The target is a bacterial nucleoside 2-deoxyribosyltransferase.

Target sequence: MEKAYISISFKNRKKLDAEISALKEVLQKHNIRPQVFVDEYVFSPEQEKEMMEQATKDISESSLLIAELTEKAIGVGIEVGYAAALKIPVLYVKHKNAEYSKTIGGLSAKVISYENTEDLKKQLDQYLNLN

Starting nanobody, numbered sequentially along the chain: QVQLVESGGGLVQAGDSLRVSCAGSGFTFILRNMGWFRQAPGKEREFVASILFDGTTDYADSVRGRFTISRDNAESMMYLQMNSLKPEDTAVYYCAALKPSGDLRDLDEEYYYWGQGTQVTVSS

Backbone model:
Amino acid sequence: MEKAYISISFKNRKKLDAEISALKEVLQKHNIRPQVFVDEYVFSPEQEKEMMEQATKDISESSLLIAELTEKAIGVGIEVGYAAALKIPVLYVKHKNAEYSKTIGGLSAKVISYENTEDLKKQLDQYLNLN
Amino acid sequence: QVQLVESGGGLVQAGDSLRVSCAGSGFTFILRNMGWFRQAPGKEREFVASILFDGTTDYADSVRGRFTISRDNAESMMYLQMNSLKPEDTAVYYCAALKPSGDLRDLDEEYYYWGQGTQVTVSS
Repeated sequence: MEKAYISISFKNRKKLDAEISALKEVLQKHNIRPQVFVDEYVFSPEQEKEMMEQATKDISESSLLIAELTEKAIGVGIEVGYAAALKIPVLYVKHKNAEYSKTIGGLSAKVISYENTEDLKKQLDQYLNLN
Repeated sequence: QVQLVESGGGLVQAGDSLRVSCAGSGFTFILRNMGWFRQAPGKEREFVASILFDGTTDYADSVRGRFTISRDNAESMMYLQMNSLKPEDTAVYYCAALKPSGDLRDLDEEYYYWGQGTQVTVSS
């Protein structure tokens, strides 16, 4: 089964429950397992090396990285750069009103600038249906 | 279950053109880095061409300028257009899809899903 790594900052995760659920719904329709890294693991502050080793391993095993960057997050940007270097497609997901990052856009196969969760689902579904 | 099915092989004369096709199913085609490999009798399987999810292509030196790889994501198809064919191009041509964690330049068969192959024979 193919996997999509959903990159989102720990701080922002709870603010985006509806958006993460929308992404999961569409991915599962396409037989793609959603992995929300910050939901799957608990690391202590002393485990920063172990956390990043796990994250880069999980990204390397993924067919897709979805970067949720409505709010900027350095960790998400690092994960985007890692996926791009491995030739793993990156989807840059942001609310339409959020500031656009040229650096992330330049590394992304697709930018999804969404109005609401229904629009987010529609745009993701359309992208994945191109096969 | 991942399936890759090649078609379009055959017998042609030196200098002719031929297009081989690969139909992919059981995976999300637009996300997958893909390639063509070939194996001549008595030789090891060798890289021919690759095409990434973003359309970026690469070619073995022996085919560069003569072969063109392409993909149609809407139809889940990959193609190899082979022009100016030579007898040394005679081989079974394999469609390949790179597994996650795989390396496009690594010839280890574990990194790929493979088709059954299609025979291309170029006579003098």

All structures and binding effects described here were computed, and none was measured.

The first candidate, S101G in the binder's CDR3, was superior to the starting design by the score. Ser101 had made two hydrogen bonds to the backbone of target Ser60, one from its own backbone and one from its hydroxyl. Glycine kept only the first, so the hydroxyl was evidently dispensable, and the added flexibility may have eased the loop's fit. This candidate became the reference.

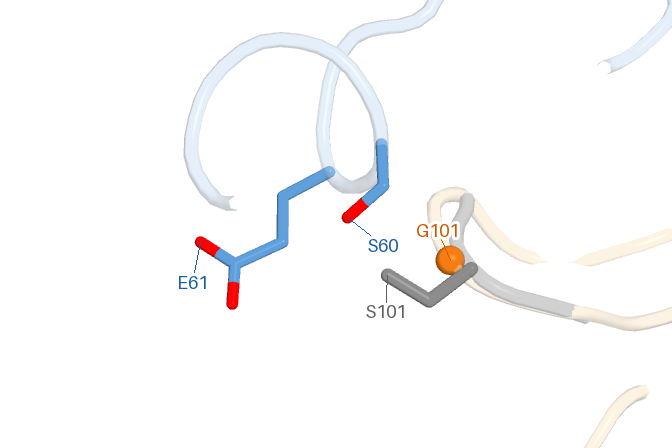
S101G beside target Ser60 and Glu61, with the old side chain gray, the new one orange and target residues blue. Only one of the repeated predictions is pictured each time, with dashes for its possible hydrogen bonds; some don't hold up in repeat predictions, and the text doesn't count them.

The calculation strongly disfavored F29N and L31Q in CDR1 combined with F53D in CDR2. In the reference, Phe29 lay against target Asn131, Leu31 against Leu64 and Pro89, and Phe53 across Lys87, Ile88, Pro89 and Ala109. With all three made polar, no reliable binding mode emerged. Lost hydrophobic burial was the likely cause, though it could not be assigned to one replacement.

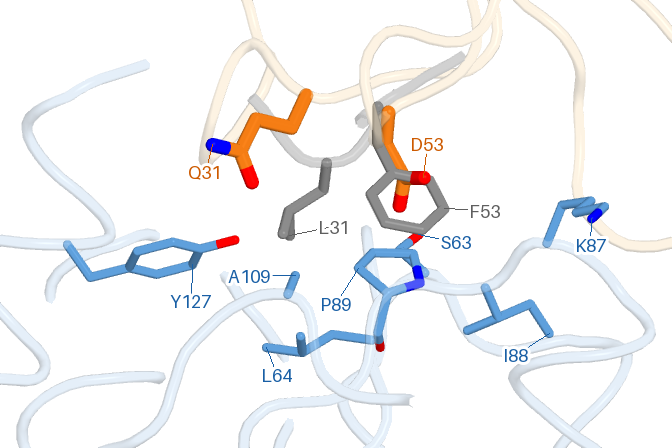
F53D and L31Q laid onto the earlier pose, near target Leu64, Lys87, Ile88, Pro89 and Ala109.

F27L with F29P, both in CDR1, was inferior by the score. Leu27 only grazed target Glu2, as the phenylalanine had, while Pro29 gave up the contact with target Asn131. The binder's Arg32 gained a hydrogen bond to target Ser63, but its Ile30 came away from target Leu130. Proline restricts the backbone and may have shifted this part of the loop.

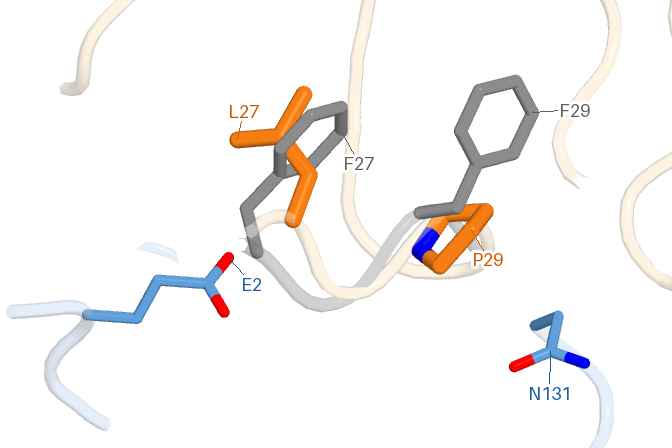
F29P and F27L with target Glu2 and Asn131.

Pairing F29Y with I30A gave a candidate that was far inferior. Tyr29 hardly reached target Asn131. Ile30 had covered target Tyr127, Leu130 and Asn131, whereas alanine touched only Asn131, adding a bond between their backbones. A methyl group probably left too much of this greasy C-terminal surface uncovered, although the tyrosine may have contributed.

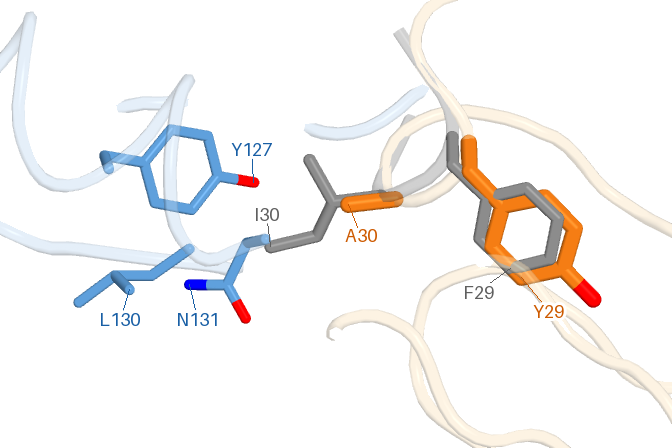
I30A and F29Y with target Tyr127, Leu130 and Asn131.

F53G, together with the CDR3 reversion G101S, was heavily disfavored, and the binder could not be placed with confidence. Ser101 had been compatible with binding in the starting model, so suspicion fell mainly on Gly53, which had no side chain to cover the target's Lys87, Ile88, Pro89 and Ala109.

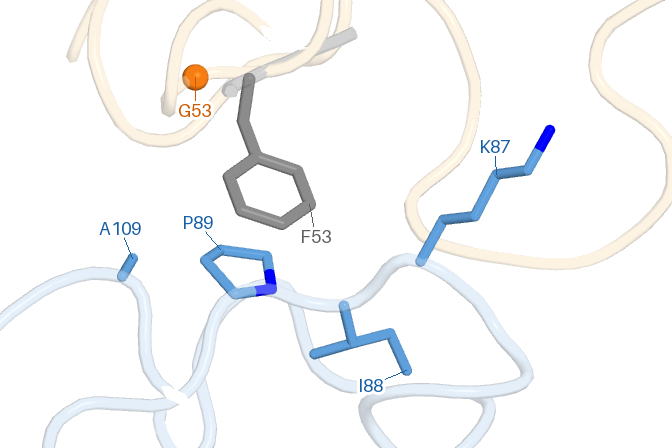
F53G with target Lys87, Ile88, Pro89 and Ala109.

F53H alone left the score essentially unchanged. Histidine packed less widely than phenylalanine, retaining target Pro89, but formed a hydrogen bond to the backbone of target Lys87. A flat ring with a polar nitrogen apparently recovered through bonding what it lost in coverage. The reference kept Phe53.

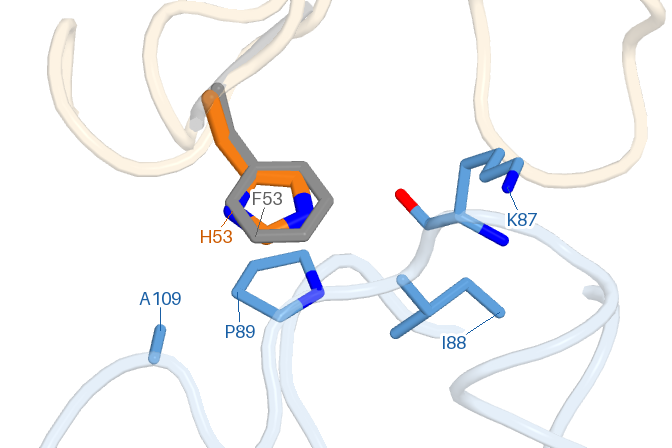
F53H with target Lys87, Ile88, Pro89 and Ala109.

The next candidate combined F27E and L31I in CDR1 with L104I in CDR3, and was much inferior by the score. No dependable pose was found. Phe27 had been at the fringe of target Glu2, so a glutamate there might have been repelled. Isoleucine also changed the shape presented to target Leu64 and Pro89, while the binder's Leu104 had made no lasting contact. These effects could not be separated.

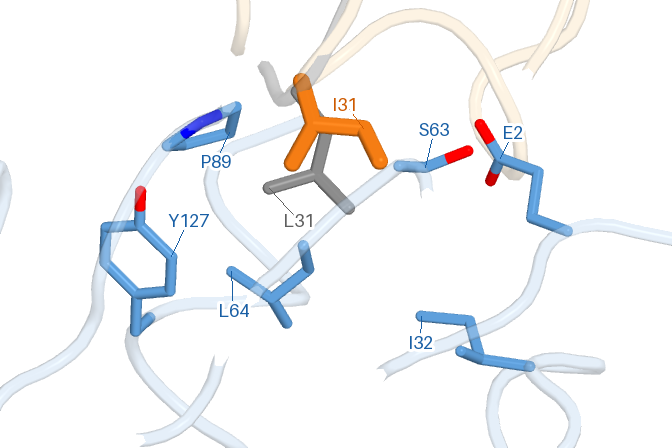
L31I laid onto the earlier pose, near target Ser63, Leu64, Pro89 and Tyr127.

On its own, L31S was strongly disfavored by the calculation. Leu31 had rested on target Leu64, a strand residue, and on Pro89, and with serine the complex no longer took a well-defined form. Since nothing else changed, the result pointed directly to position 31, where a small polar side chain presumably could not fill the hydrophobic site.

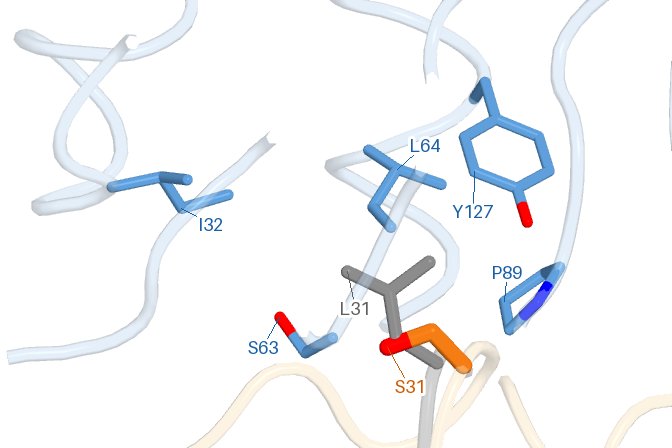
L31S with target Ile32, Ser63, Leu64, Pro89 and Tyr127.

F53H with L104D was inferior to the reference. His53 again bonded to the backbone of target Lys87, and it packed against Ile88 and Pro89. Asp104, like the leucine, made no persistent contact, but the binder's Gly101 lost its bond to target Ser60. Because F53H alone had been neutral, the aspartate was the likelier cause, perhaps by disturbing CDR3.

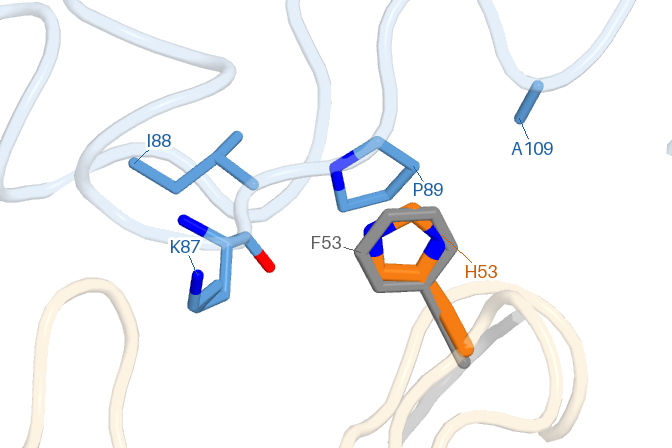
F53H with target Lys87, Ile88, Pro89 and Ala109.

The calculation sharply disfavored N33S in CDR1 with L52I in CDR2, and yielded no trustworthy pose. Both original residues had engaged target Lys87, Asn33 by a hydrogen bond to its backbone and Leu52 by packing. Serine may have been too short to make that bond, and isoleucine branches closer to the main chain, so either could have loosened the hold.

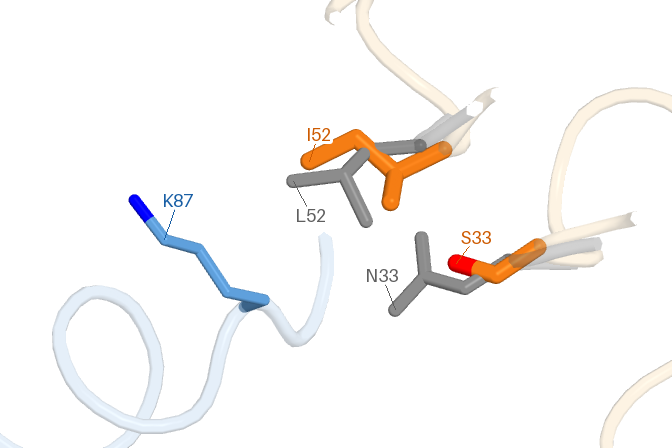
L52I and N33S with target Lys87.

I30V with L31K in CDR1 was far inferior by the score, and its placement on the target was uncertain. Valine offered less surface to target Tyr127, Leu130 and Asn131, while lysine brought a charge to the site formed by Leu64 and Pro89. Burying that charge was plausibly the larger penalty.

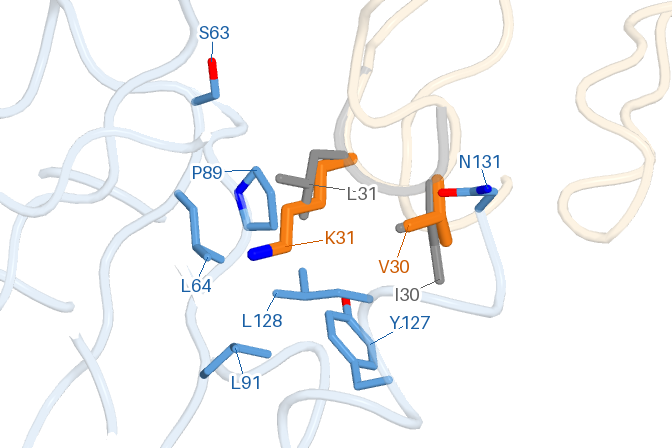
L31K and I30V laid onto the earlier pose, near target Leu64, Pro89, Tyr127 and Asn131.

At the same positions, I30L with L31I was neither favored nor disfavored. Leu30 kept the isoleucine's contacts and also reached Leu128 in the target's final helix. Ile31 held target Leu64 and Pro89 and added Ser63. Hydrophobic side chains of the same size were thus tolerated, suggesting that L31I alone did not account for the earlier loss with F27E and L104I. Neither replacement was adopted from this candidate.

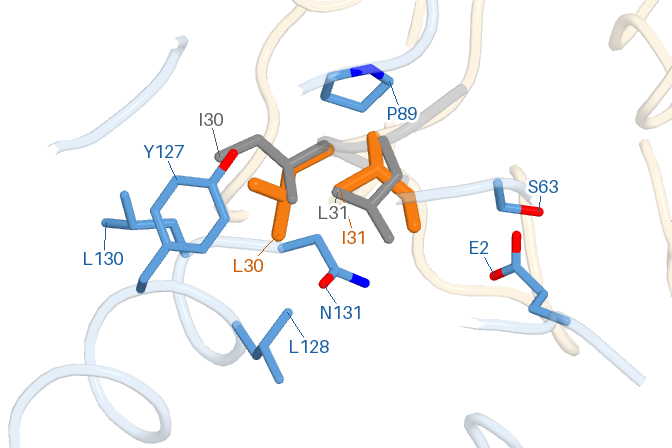
L31I and I30L with target Ser63, Pro89, Tyr127, Leu128 and Leu130.

I30L with D103I in CDR3 was favored by the calculation. Leu30 again extended its packing to target Leu128, while neither aspartate nor isoleucine at 103 held a contact. The wider packing may have helped, but so may removing a charge from CDR3, and neither replacement was tested alone. Both entered the reference.

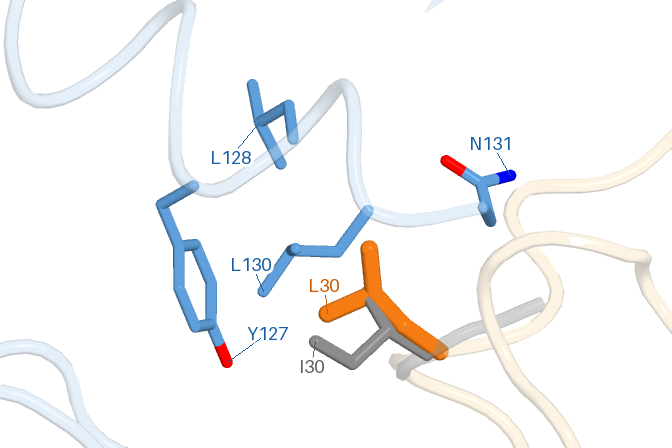
I30L with target Tyr127, Leu128, Leu130 and Asn131.

P100L in CDR3 was about level with the new reference by the score. Leucine leaned on the target's helical Glu61, as proline had. The binder's Gly102 gained a backbone hydrogen bond to target Leu86, while Gly101 lost its bond to Ser60, apparently an even trade. Pro100 was retained.

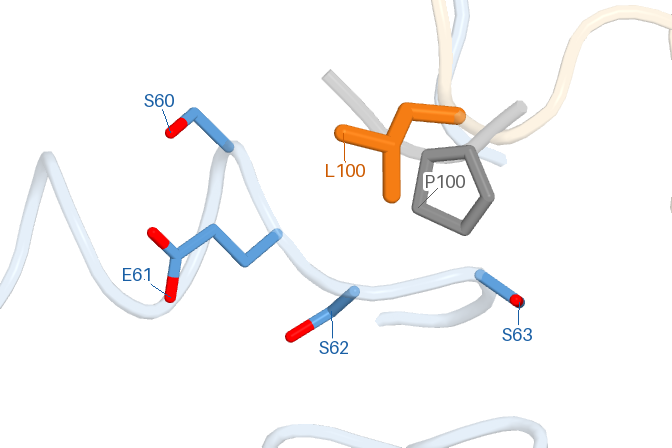
P100L with target Ser60, Glu61, Ser62 and Ser63.

R105Y with E110S, further along CDR3, proved superior. Neither position had a stable contact with the target before or after, but the binder's Leu104 now packed against target Lys87. Replacing the two charged residues may have let the loop settle differently, although the contacts did not show how. The pair was carried forward.

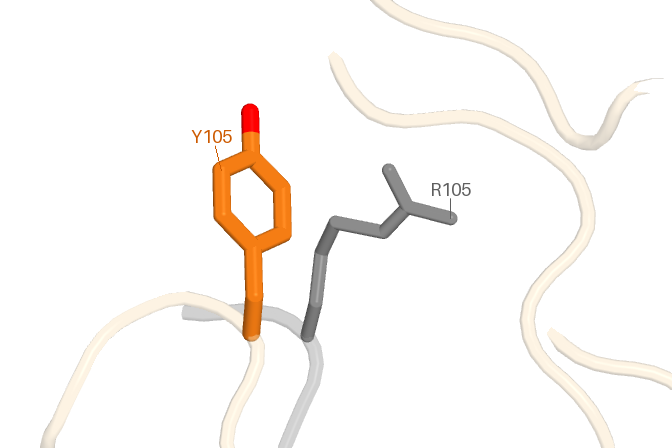
R105Y, with no target residue near enough to be drawn.

R32S in CDR1 with L52I made no appreciable difference to the score, and the reference stayed as it was. Ser32 lost the arginine's salt bridge to target Glu2, while Ile52 packed on target Lys87 as leucine had. The salt bridge therefore seemed expendable, and the tolerance of Ile52 here made N33S the likelier cause of that pair's earlier loss.

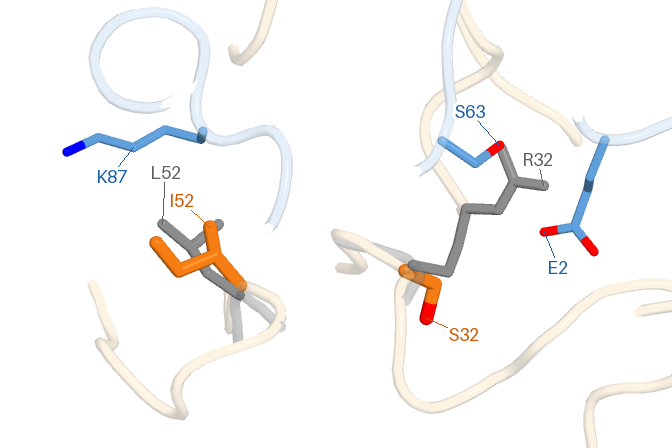
L52I and R32S with target Glu2, Ser63 and Lys87.

F29Y in CDR1 with P100R in CDR3 was greatly disfavored. Tyr29 packed on target Asn131 in place of Phe29's backbone hydrogen bond, and Arg100 lay against target Glu61, which proline had only brushed in this reference. The binder gained backbone bonds from Leu30 to Asn131 and from Gly102 to Leu86, plus packing of Arg32 on Glu2. However, its Gly101 released Ser60 and its Leu104 left Lys87. These exchanges did not readily explain so large a drop, though both candidates containing Tyr29 had fared badly.

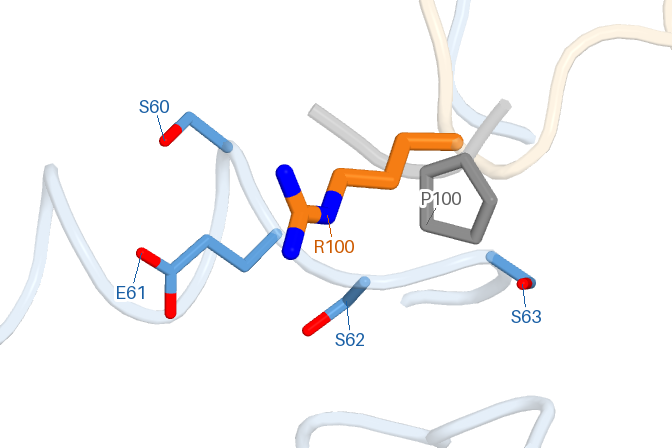
P100R with target Ser60, Glu61, Ser62 and Ser63.

L30H and R32Y in CDR1, joined by F53H in CDR2, were superior by the score. His30 lost leucine's contacts with target Asn131 but still covered Tyr127, Leu128 and Leu130, and it bonded to the Tyr127 backbone. Tyr32 replaced the salt bridge with packing on target Glu2 and hydrogen bonds to Glu2 and Ser63. His53 gave up target Ala109, kept Lys87, Ile88 and Pro89, and bonded to the Lys87 backbone. The binder's Leu31 also reached Tyr127. Rings that both pack and hydrogen bond seemed to suit these partly polar sites, though no single replacement could be credited. All three were kept.

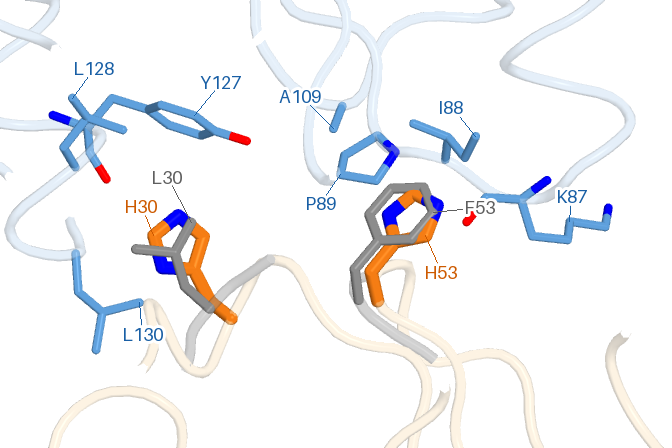
L30H and F53H with target Lys87, Ile88, Pro89, Tyr127, Leu128 and Leu130.

That candidate was the best overall, far superior to the start by the score and with a confidently predicted interface. It differed from the start by I30H, R32Y, F53H, S101G, D103I, R105Y and E110S.

Final sequence: QVQLVESGGGLVQAGDSLRVSCAGSGFTFHLYNMGWFRQAPGKEREFVASILHDGTTDYADSVRGRFTISRDNAESMMYLQMNSLKPEDTAVYYCAALKPGGILYDLDESYYYWGQGTQVTVSS

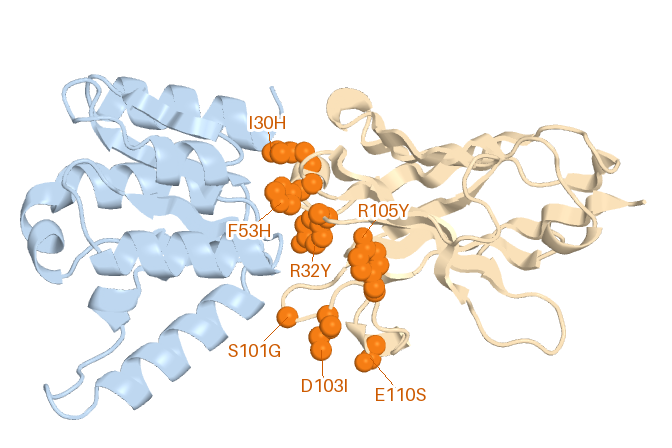
The final complex, with the target pale blue, the binder pale orange and side chains that differ from the start as orange spheres.

For this target, the predictions favored a hydrophobic center ringed by hydrogen bonds, many of them to the target's backbone. Binder position 31 needed a leucine-sized aliphatic side chain against target Leu64 and Pro89. Position 30 did best with enough bulk to cover target Tyr127, Leu128 and Leu130, and position 53 with a ring over Lys87, Ile88 and Pro89; histidine served at both. Target Lys87 was also held by the amide of Asn33 and by aliphatic side chains at 52 and 104. Thr28 and Tyr32 supplied hydrogen bonds to target Glu2, with no apparent need for a salt bridge. In CDR3, the calculation favored glycine at 101 against target Ser60, and candidates with uncharged residues at 103, 105 and 110.

The clearest thing to avoid was a small polar residue at 31. Evidence from combined replacements also argued against glutamine or lysine there, shrinking 30 or 33, removing the ring at 53, replacing Phe29, and placing a charge at 27, 100 or 104.